Mutations in a minibinder designed against a dCMP deaminase family protein

The target is a dCMP deaminase family protein from a Gammaproteobacteria bacterium.

Target sequence: MQEDYFAQKQKRWDDYFHKLCEAVASKSPCLSRQIGVVIVRDNSIISTGFNGPARGYPHCERTALPRRNMEQDKKEYGCPRRASGFKSGEGLEHCPAAHAETNAIANAARLGVSVLGASLYMNSVIPCKFCAVSIVNAGISEVVVDDLYEYHELSKEILIQGKVTIRRFRQ

Starting binder sequence: KITDFKVIYDPKLGSLRVILYFDDDDDYEVIVPEDNVKGISVDDDGNAKIVIDNDDNGRKIYFYR

Predicted complex (target, then binder):
Amino acid sequence: MQEDYFAQKQKRWDDYFHKLCEAVASKSPCLSRQIGVVIVRDNSIISTGFNGPARGYPHCERTALPRRNMEQDKKEYGCPRRASGFKSGEGLEHCPAAHAETNAIANAARLGVSVLGASLYMNSVIPCKFCAVSIVNAGISEVVVDDLYEYHELSKEILIQGKVTIRRFRQ
Amino acid sequence: KITDFKVIYDPKLGSLRVILYFDDDDDYEVIVPEDNVKGISVDDDGNAKIVIDNDDNGRKIYFYR
Repeated sequence: MQEDYFAQKQKRWDDYFHKLCEAVASKSPCLSRQIGVVIVRDNSIISTGFNGPARGYPHCERTALPRRNMEQDKKEYGCPRRASGFKSGEGLEHCPAAHAETNAIANAARLGVSVLGASLYMNSVIPCKFCAVSIVNAGISEVVVDDLYEYHELSKEILIQGKVTIRRFRQ
Repeated sequence: KITDFKVIYDPKLGSLRVILYFDDDDDYEVIVPEDNVKGISVDDDGNAKIVIDNDDNGRKIYFYR
């Protein structure tokens, strides 16, 4: 009885917040990967964010690079890296977007809402080391991801040393 | 249902890896900073209980065998 209650309750909340991450991610203009973050305290959403450029900067789909063939080039045409000839993973310094986690923290700050003690939910993997630092310094206590994959060295170490619990969504 | 669990201490990272096994799902892992663990006990049924501090509200994780 007690073991079923814990597992079922956490699963229902995780399902709910995962769907919200996907809805937030749907606003991301990135053609490669759409990532959404919801920051939650006491089961209430206190901020959201998706990967994308700063407010007012043109979205990837509206980059002013010359059009070649709209049907064949539409996806590549909307990304500054791809429109400049860089392949996936190359020329990242030309990408104007920030990560979803940093944008969600900045959005909370913009509205004067503290994220201290909150949980950060994200439909991706363990955050990069730069976002991990921001998560710790903002006082977030838990990070919930789709997969515990660490693509950027030091990310887990930074989060753990910052007293941040790391887990995946219950399926 | 939870059918088993493991708790693995990683001294280099300073964390406890809590792994839950289910009869109808893949294993499930939580990585907990050791300083966030407030207690470990075994109840009368032999289930391990790990108490994790989640700020002022406290968060509790229950494990069963």

All structures and binding effects described here are predicted by computation, and none has been measured.

1. The mutation K1->M leaves the prediction essentially level with the starting design. Neither lysine nor methionine keeps a steady hold on the target from this terminal loop, which may explain the indifference. The binder settles a little differently, and its D35 and Y64 no longer rest against target K163 and E3. The starting design remains the incumbent.

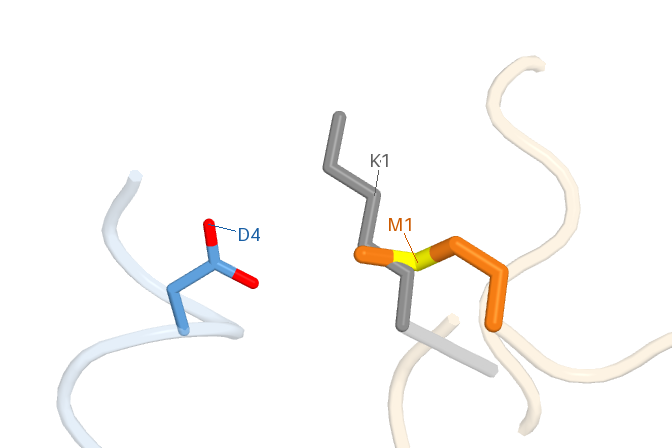
K1->M near target D4, with the old side chain in gray, the new one in orange and target residues in blue. In every panel, a dashed line is a polar contact in that particular model; a bond that most other predictions lack is treated as absent in the text.

2. R59->N is computed to be roughly neutral. In the binder's sixth strand, R59 forms a salt bridge with target E142 but also lies near the like charge of target R167. Asparagine gives up both the attraction and the repulsion. As the binder repositions, its K60 takes over the salt bridge and hydrogen-bonds to target S119, so the gains and losses plausibly cancel. The mutation is not kept.

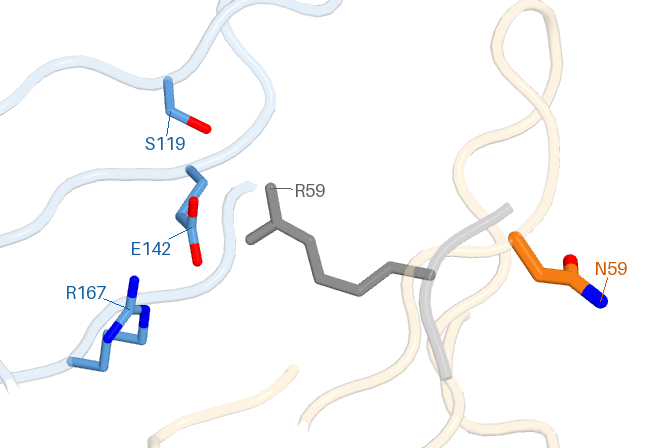
R59->N with target S119, E142 and R167.

3. With N36->M, the variant comes out ahead in the prediction. The binder's loop asparagine lies against target K163 and hydrogen-bonds to its backbone. Methionine loses that bond but keeps the side-chain contact, and its flexible, nonpolar chain may suit the hydrocarbon stem of the lysine. The binder also moves, bringing its L13 to target K156 and its N47 to target E3 while its R59 parts from target E142, so the benefit need not be local. This variant becomes the incumbent.

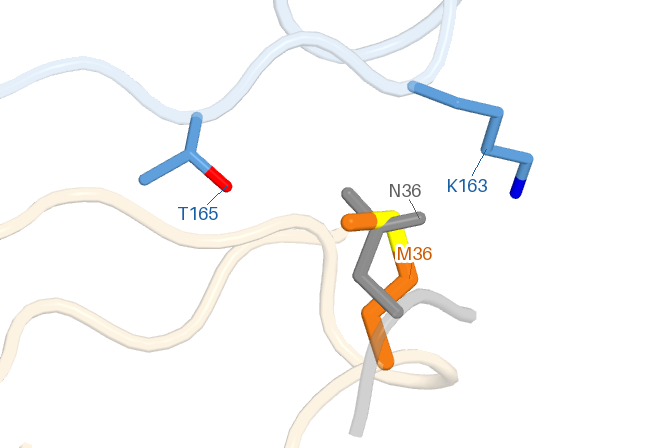
N36->M with target K163 and T165.

4. E29->P is computed to be strongly unfavorable. E29 sits in the binder's third strand, against target L148, and the proline variant cannot be placed reliably on the target. Proline lacks an amide hydrogen and restricts the backbone, so it may distort a strand that pairs with the target close by. Glutamate is retained.

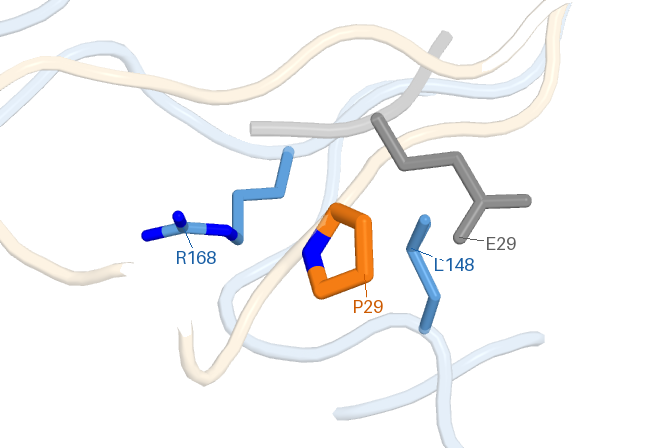
E29->P superimposed on the earlier design's pose, with target L148 and R168.

5. The variant carrying I31->D comes out far behind in the prediction. Also in the third strand, binder I31 nestles against target L148 and I160 while its backbone hydrogen-bonds to that of target I166. With aspartate, no dependable binding arrangement emerges. The likely cause is a charge placed on a hydrophobic patch, just where the two backbones meet. The incumbent stands.

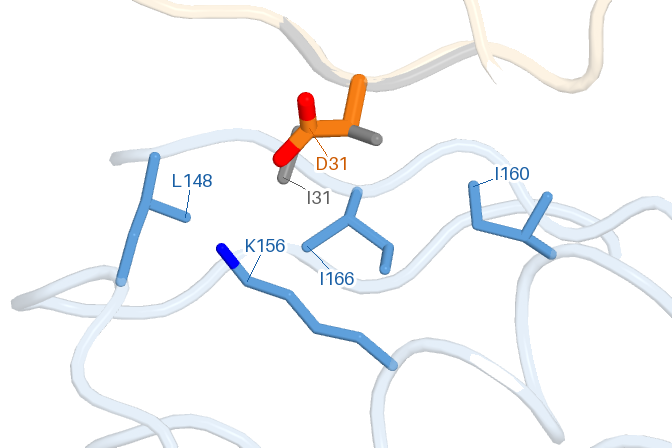
I31->D with target L148, K156, I160 and I166.

6. P33->F also proves highly unfavorable in the computation. The compact proline, further along the same binder strand, fits against target I160, K163 and V164, whereas the phenylalanine variant has no well-defined position on the target. An aromatic ring may simply be too large for this spot, and the mutation is discarded.

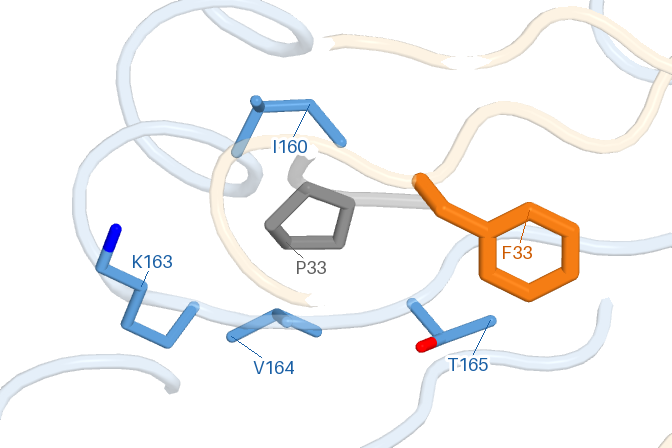
P33->F overlaid on the earlier design's pose, with target I160, K163, V164 and T165.

7. Y64->R puts the variant behind in the prediction. In the incumbent, this tyrosine of the sixth strand lies against target R170; after the mutation, the binder's placement is uncertain. An aromatic ring is a good partner for an arginine side chain, and substituting another positive charge could turn that contact into repulsion. Tyrosine stays.

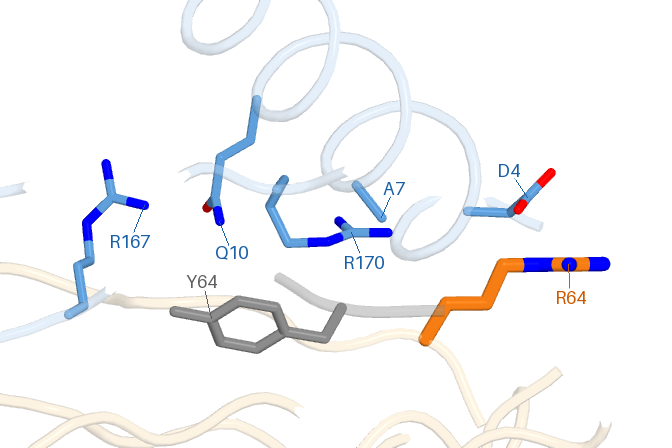
Y64->R superimposed on the earlier design's pose, with target D4, A7, Q10, R167 and R170.

8. Although chemically conservative, D35->E is computed to be unfavorable. The binder's loop aspartate forms a salt bridge with target K163, and the glutamate variant yields no trustworthy model of the complex. Since the charge is preserved, the extra length or flexibility may be responsible, but the contacts do not settle the matter. The incumbent is unchanged.

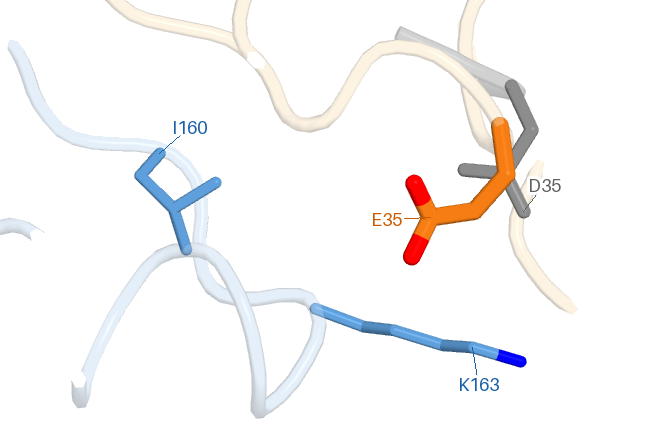
D35->E with target I160 and K163.

9. Together, V30->D and I31->R come out well behind the incumbent in the prediction. Binder V30 rests on target R167, and I31 supplies the hydrophobic contact with target L148 and I160 and the backbone link to target I166. With both charged, the binder finds no convincing placement. The two effects cannot be separated, although the result agrees with variant 5 in suggesting that position 31 tolerates charge poorly. Neither mutation is kept.

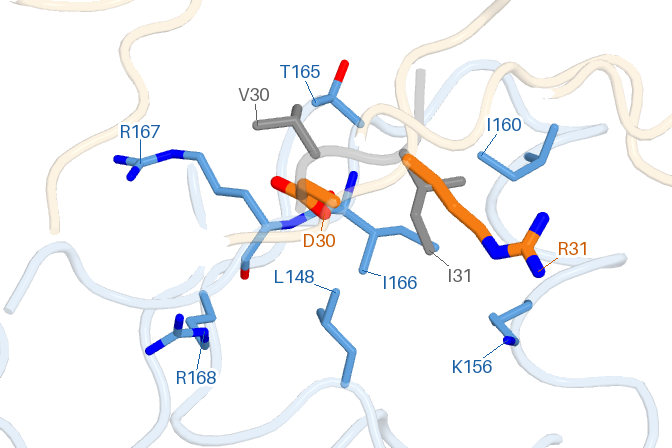
V30->D and I31->R overlaid on the earlier design's pose, with target L148, I160, I166 and R167.

10. K60->F is unfavorable by computation. In the incumbent, this lysine of the sixth strand hydrogen-bonds to target S119 and forms a salt bridge with target E142. Phenylalanine can do neither and only grazes target Q10. Binder Y62 also loses its hydrogen bond to E142, and binder F63 its contact with target E3. Binder R59 regains a salt bridge with E142, but this apparently does not make up for the lost polar network. Lysine is retained.

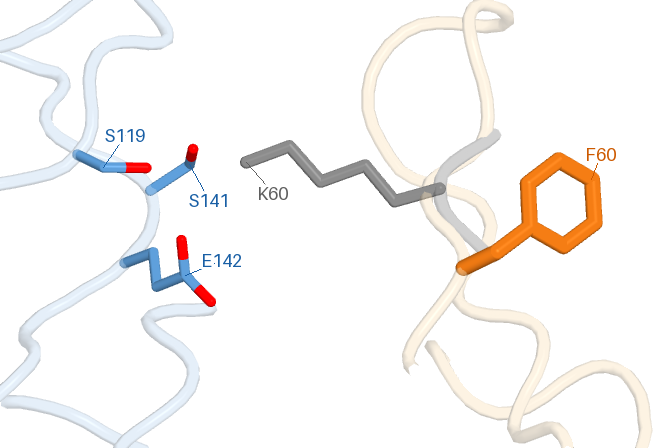
K60->F with target S119, S141 and E142.

11. For E29->F, the prediction puts the variant behind by a wide margin. Binder E29 touches target L148, so a hydrophobic replacement might seem suitable, yet the resulting complex is poorly defined. Proline and phenylalanine have now both fared badly here, perhaps because the position needs a flexible or polar side chain. The contact with L148 alone does not explain this, and glutamate again stays.

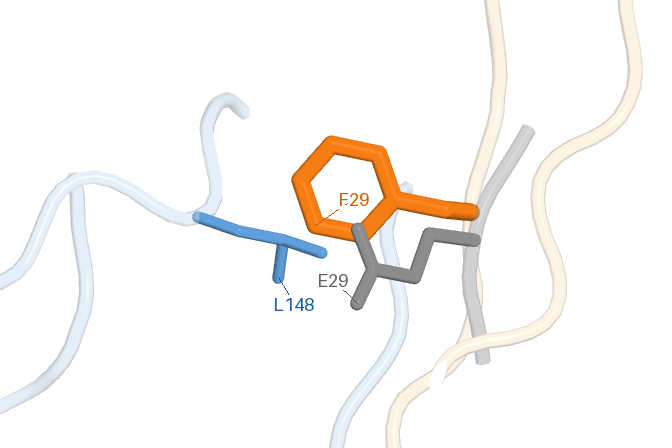
E29->F with target L148.

12. L13->I comes out ahead in the prediction. From a binder loop, both leucine and isoleucine lean on K156 and E157 of a target helix and make a backbone hydrogen bond to target Q161. The unchanged contacts offer no explanation, though branching nearer the backbone might steady the loop or improve the fit. The variant, which also carries M36, is the new incumbent.

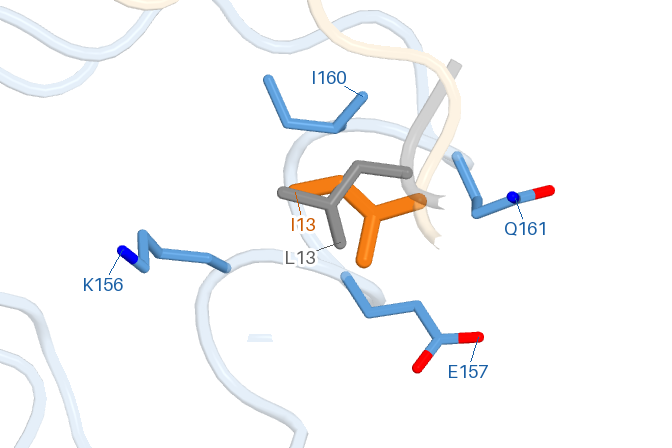
L13->I with target K156, E157, I160 and Q161.

13. S15->T is computed to be markedly unfavorable. The serine, in the binder's second strand, sits against target I160, and with threonine the binder can no longer be positioned with any certainty. Threonine adds only a methyl group, which suggests that there is very little spare room beside I160. The mutation is dropped.

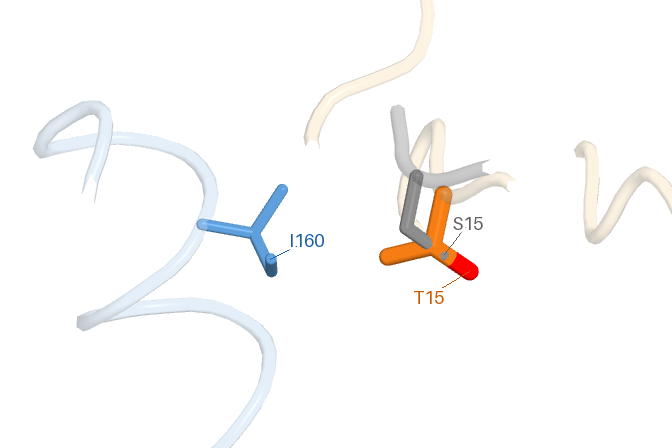
S15->T with target I160.

14. The pair V32->A and P33->N is computed to be favorable. Binder position 32 only brushes target I160 and T165, whether it holds valine or alanine. At position 33, proline's contacts with target I160, K163 and V164 give way to an asparagine that stays against K163 and hydrogen-bonds to the backbone of I160. A small polar residue may fit where the phenylalanine of variant 6 does not, but neither mutation is tested alone, so the gain belongs to the pair. Both enter the incumbent.

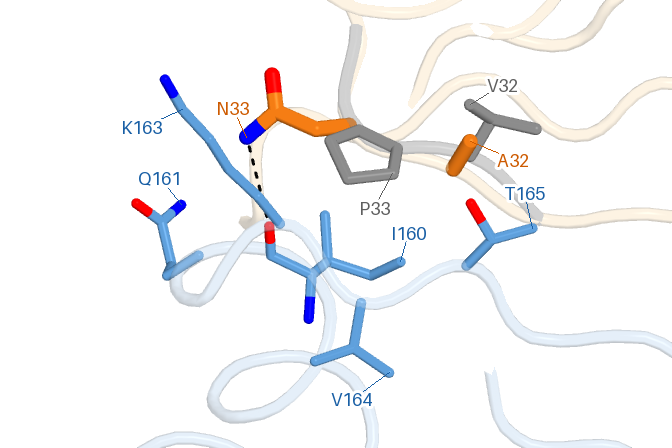
V32->A and P33->N with target I160, Q161, K163, V164 and T165.

15. Combining I13->L with F63->V leaves the variant behind in the prediction. The restored leucine touches target E157 and hydrogen-bonds through its backbone to target Q161, but lacks isoleucine's contact with target K156. In the sixth strand, valine keeps phenylalanine's contacts with target E3, F6 and A7 and its backbone bond to target Q10, though it probably covers less of that helix. Because variant 12 already favors isoleucine, the loss cannot be assigned to F63->V. Neither mutation is carried forward.

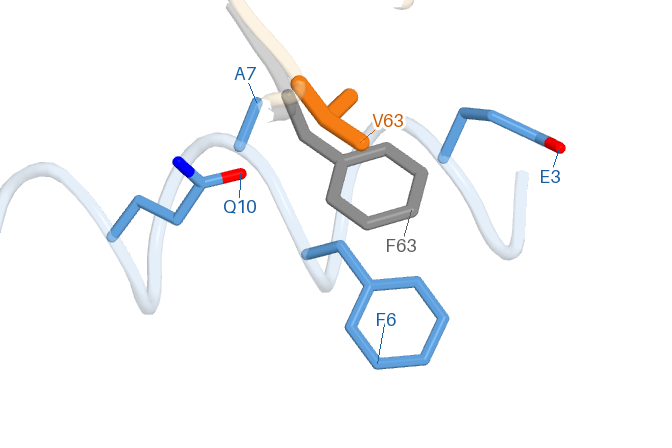
F63->V with target E3, F6, A7 and Q10.

16. F22->R together with R65->Q comes out ahead in the prediction. In the binder's second strand, F22 lies against target R170, whereas arginine hydrogen-bonds to the backbone of target Q171. At the binder's C-terminus, R65 has a salt bridge with target D4 and a backbone bond to R170; glutamine instead hydrogen-bonds to D4 and touches target A7. Binder I61 and F63 gain backbone bonds to target Q10 and R170, respectively, while binder Y28 loses its hold on target R167 and R168. Closer seating of the sixth strand may account for the gain, which cannot be divided between the mutations. Both are kept.

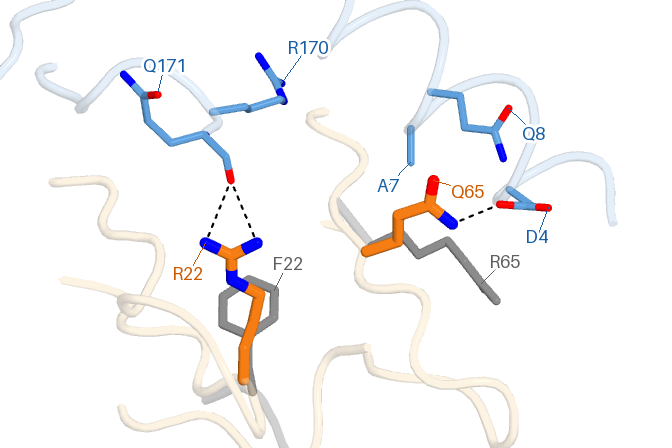
F22->R and R65->Q with target D4, A7, Q8, R170 and Q171.

The best design overall is variant 16, which carries L13->I, F22->R, V32->A, P33->N, N36->M and R65->Q. It comes out far ahead of the starting design in the prediction, and its interface is modelled with confidence.

Final binder sequence: KITDFKVIYDPKIGSLRVILYRDDDDDYEVIANEDMVKGISVDDDGNAKIVIDNDDNGRKIYFYQ

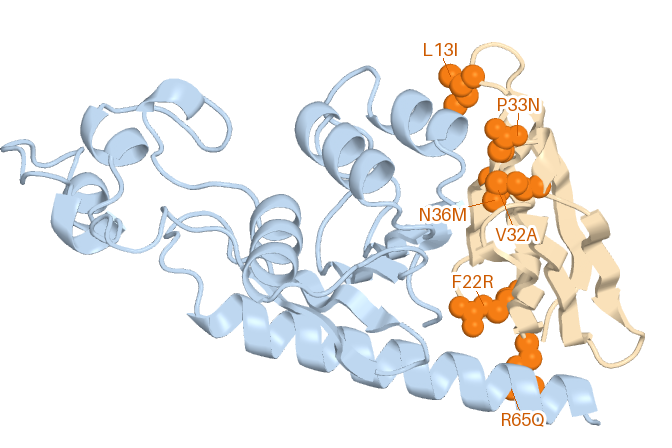
The final complex, with the target in pale blue, the binder in pale orange and the side chains that differ from the start as orange spheres.

Against this target, the predictions favor a binder strand that pairs with the backbone of target I166 and presents a hydrophobic side chain, here I31, to target L148 and I160. Around I160 they favor compact residues: serine at binder position 15, and alanine with asparagine at 32 and 33. Isoleucine is preferred to leucine at binder position 13, beside target K156 and E157, as are methionine to asparagine at 36 and aspartate to glutamate at 35, both near target K163.

The binder's sixth strand carries the other part of the modelled interface. The favored arrangement has lysine at 60 for target S119 and E142, supported by binder Y62, and tyrosine at 64 against target R170. Binder F63 covers the target's N-terminal helix, although its ring is not tested in isolation. Arginine at binder position 22 and glutamine at 65 are favored as a pair, while the substitutions tried at 1 and 59 matter little.

The predictions argue most strongly against charge at binder position 31, added bulk at 15, a large aromatic ring at 33, and proline or phenylalanine in place of glutamate at 29. Less severely, they disfavor phenylalanine in place of the lysine facing target E142, and arginine in place of the tyrosine beside target R170.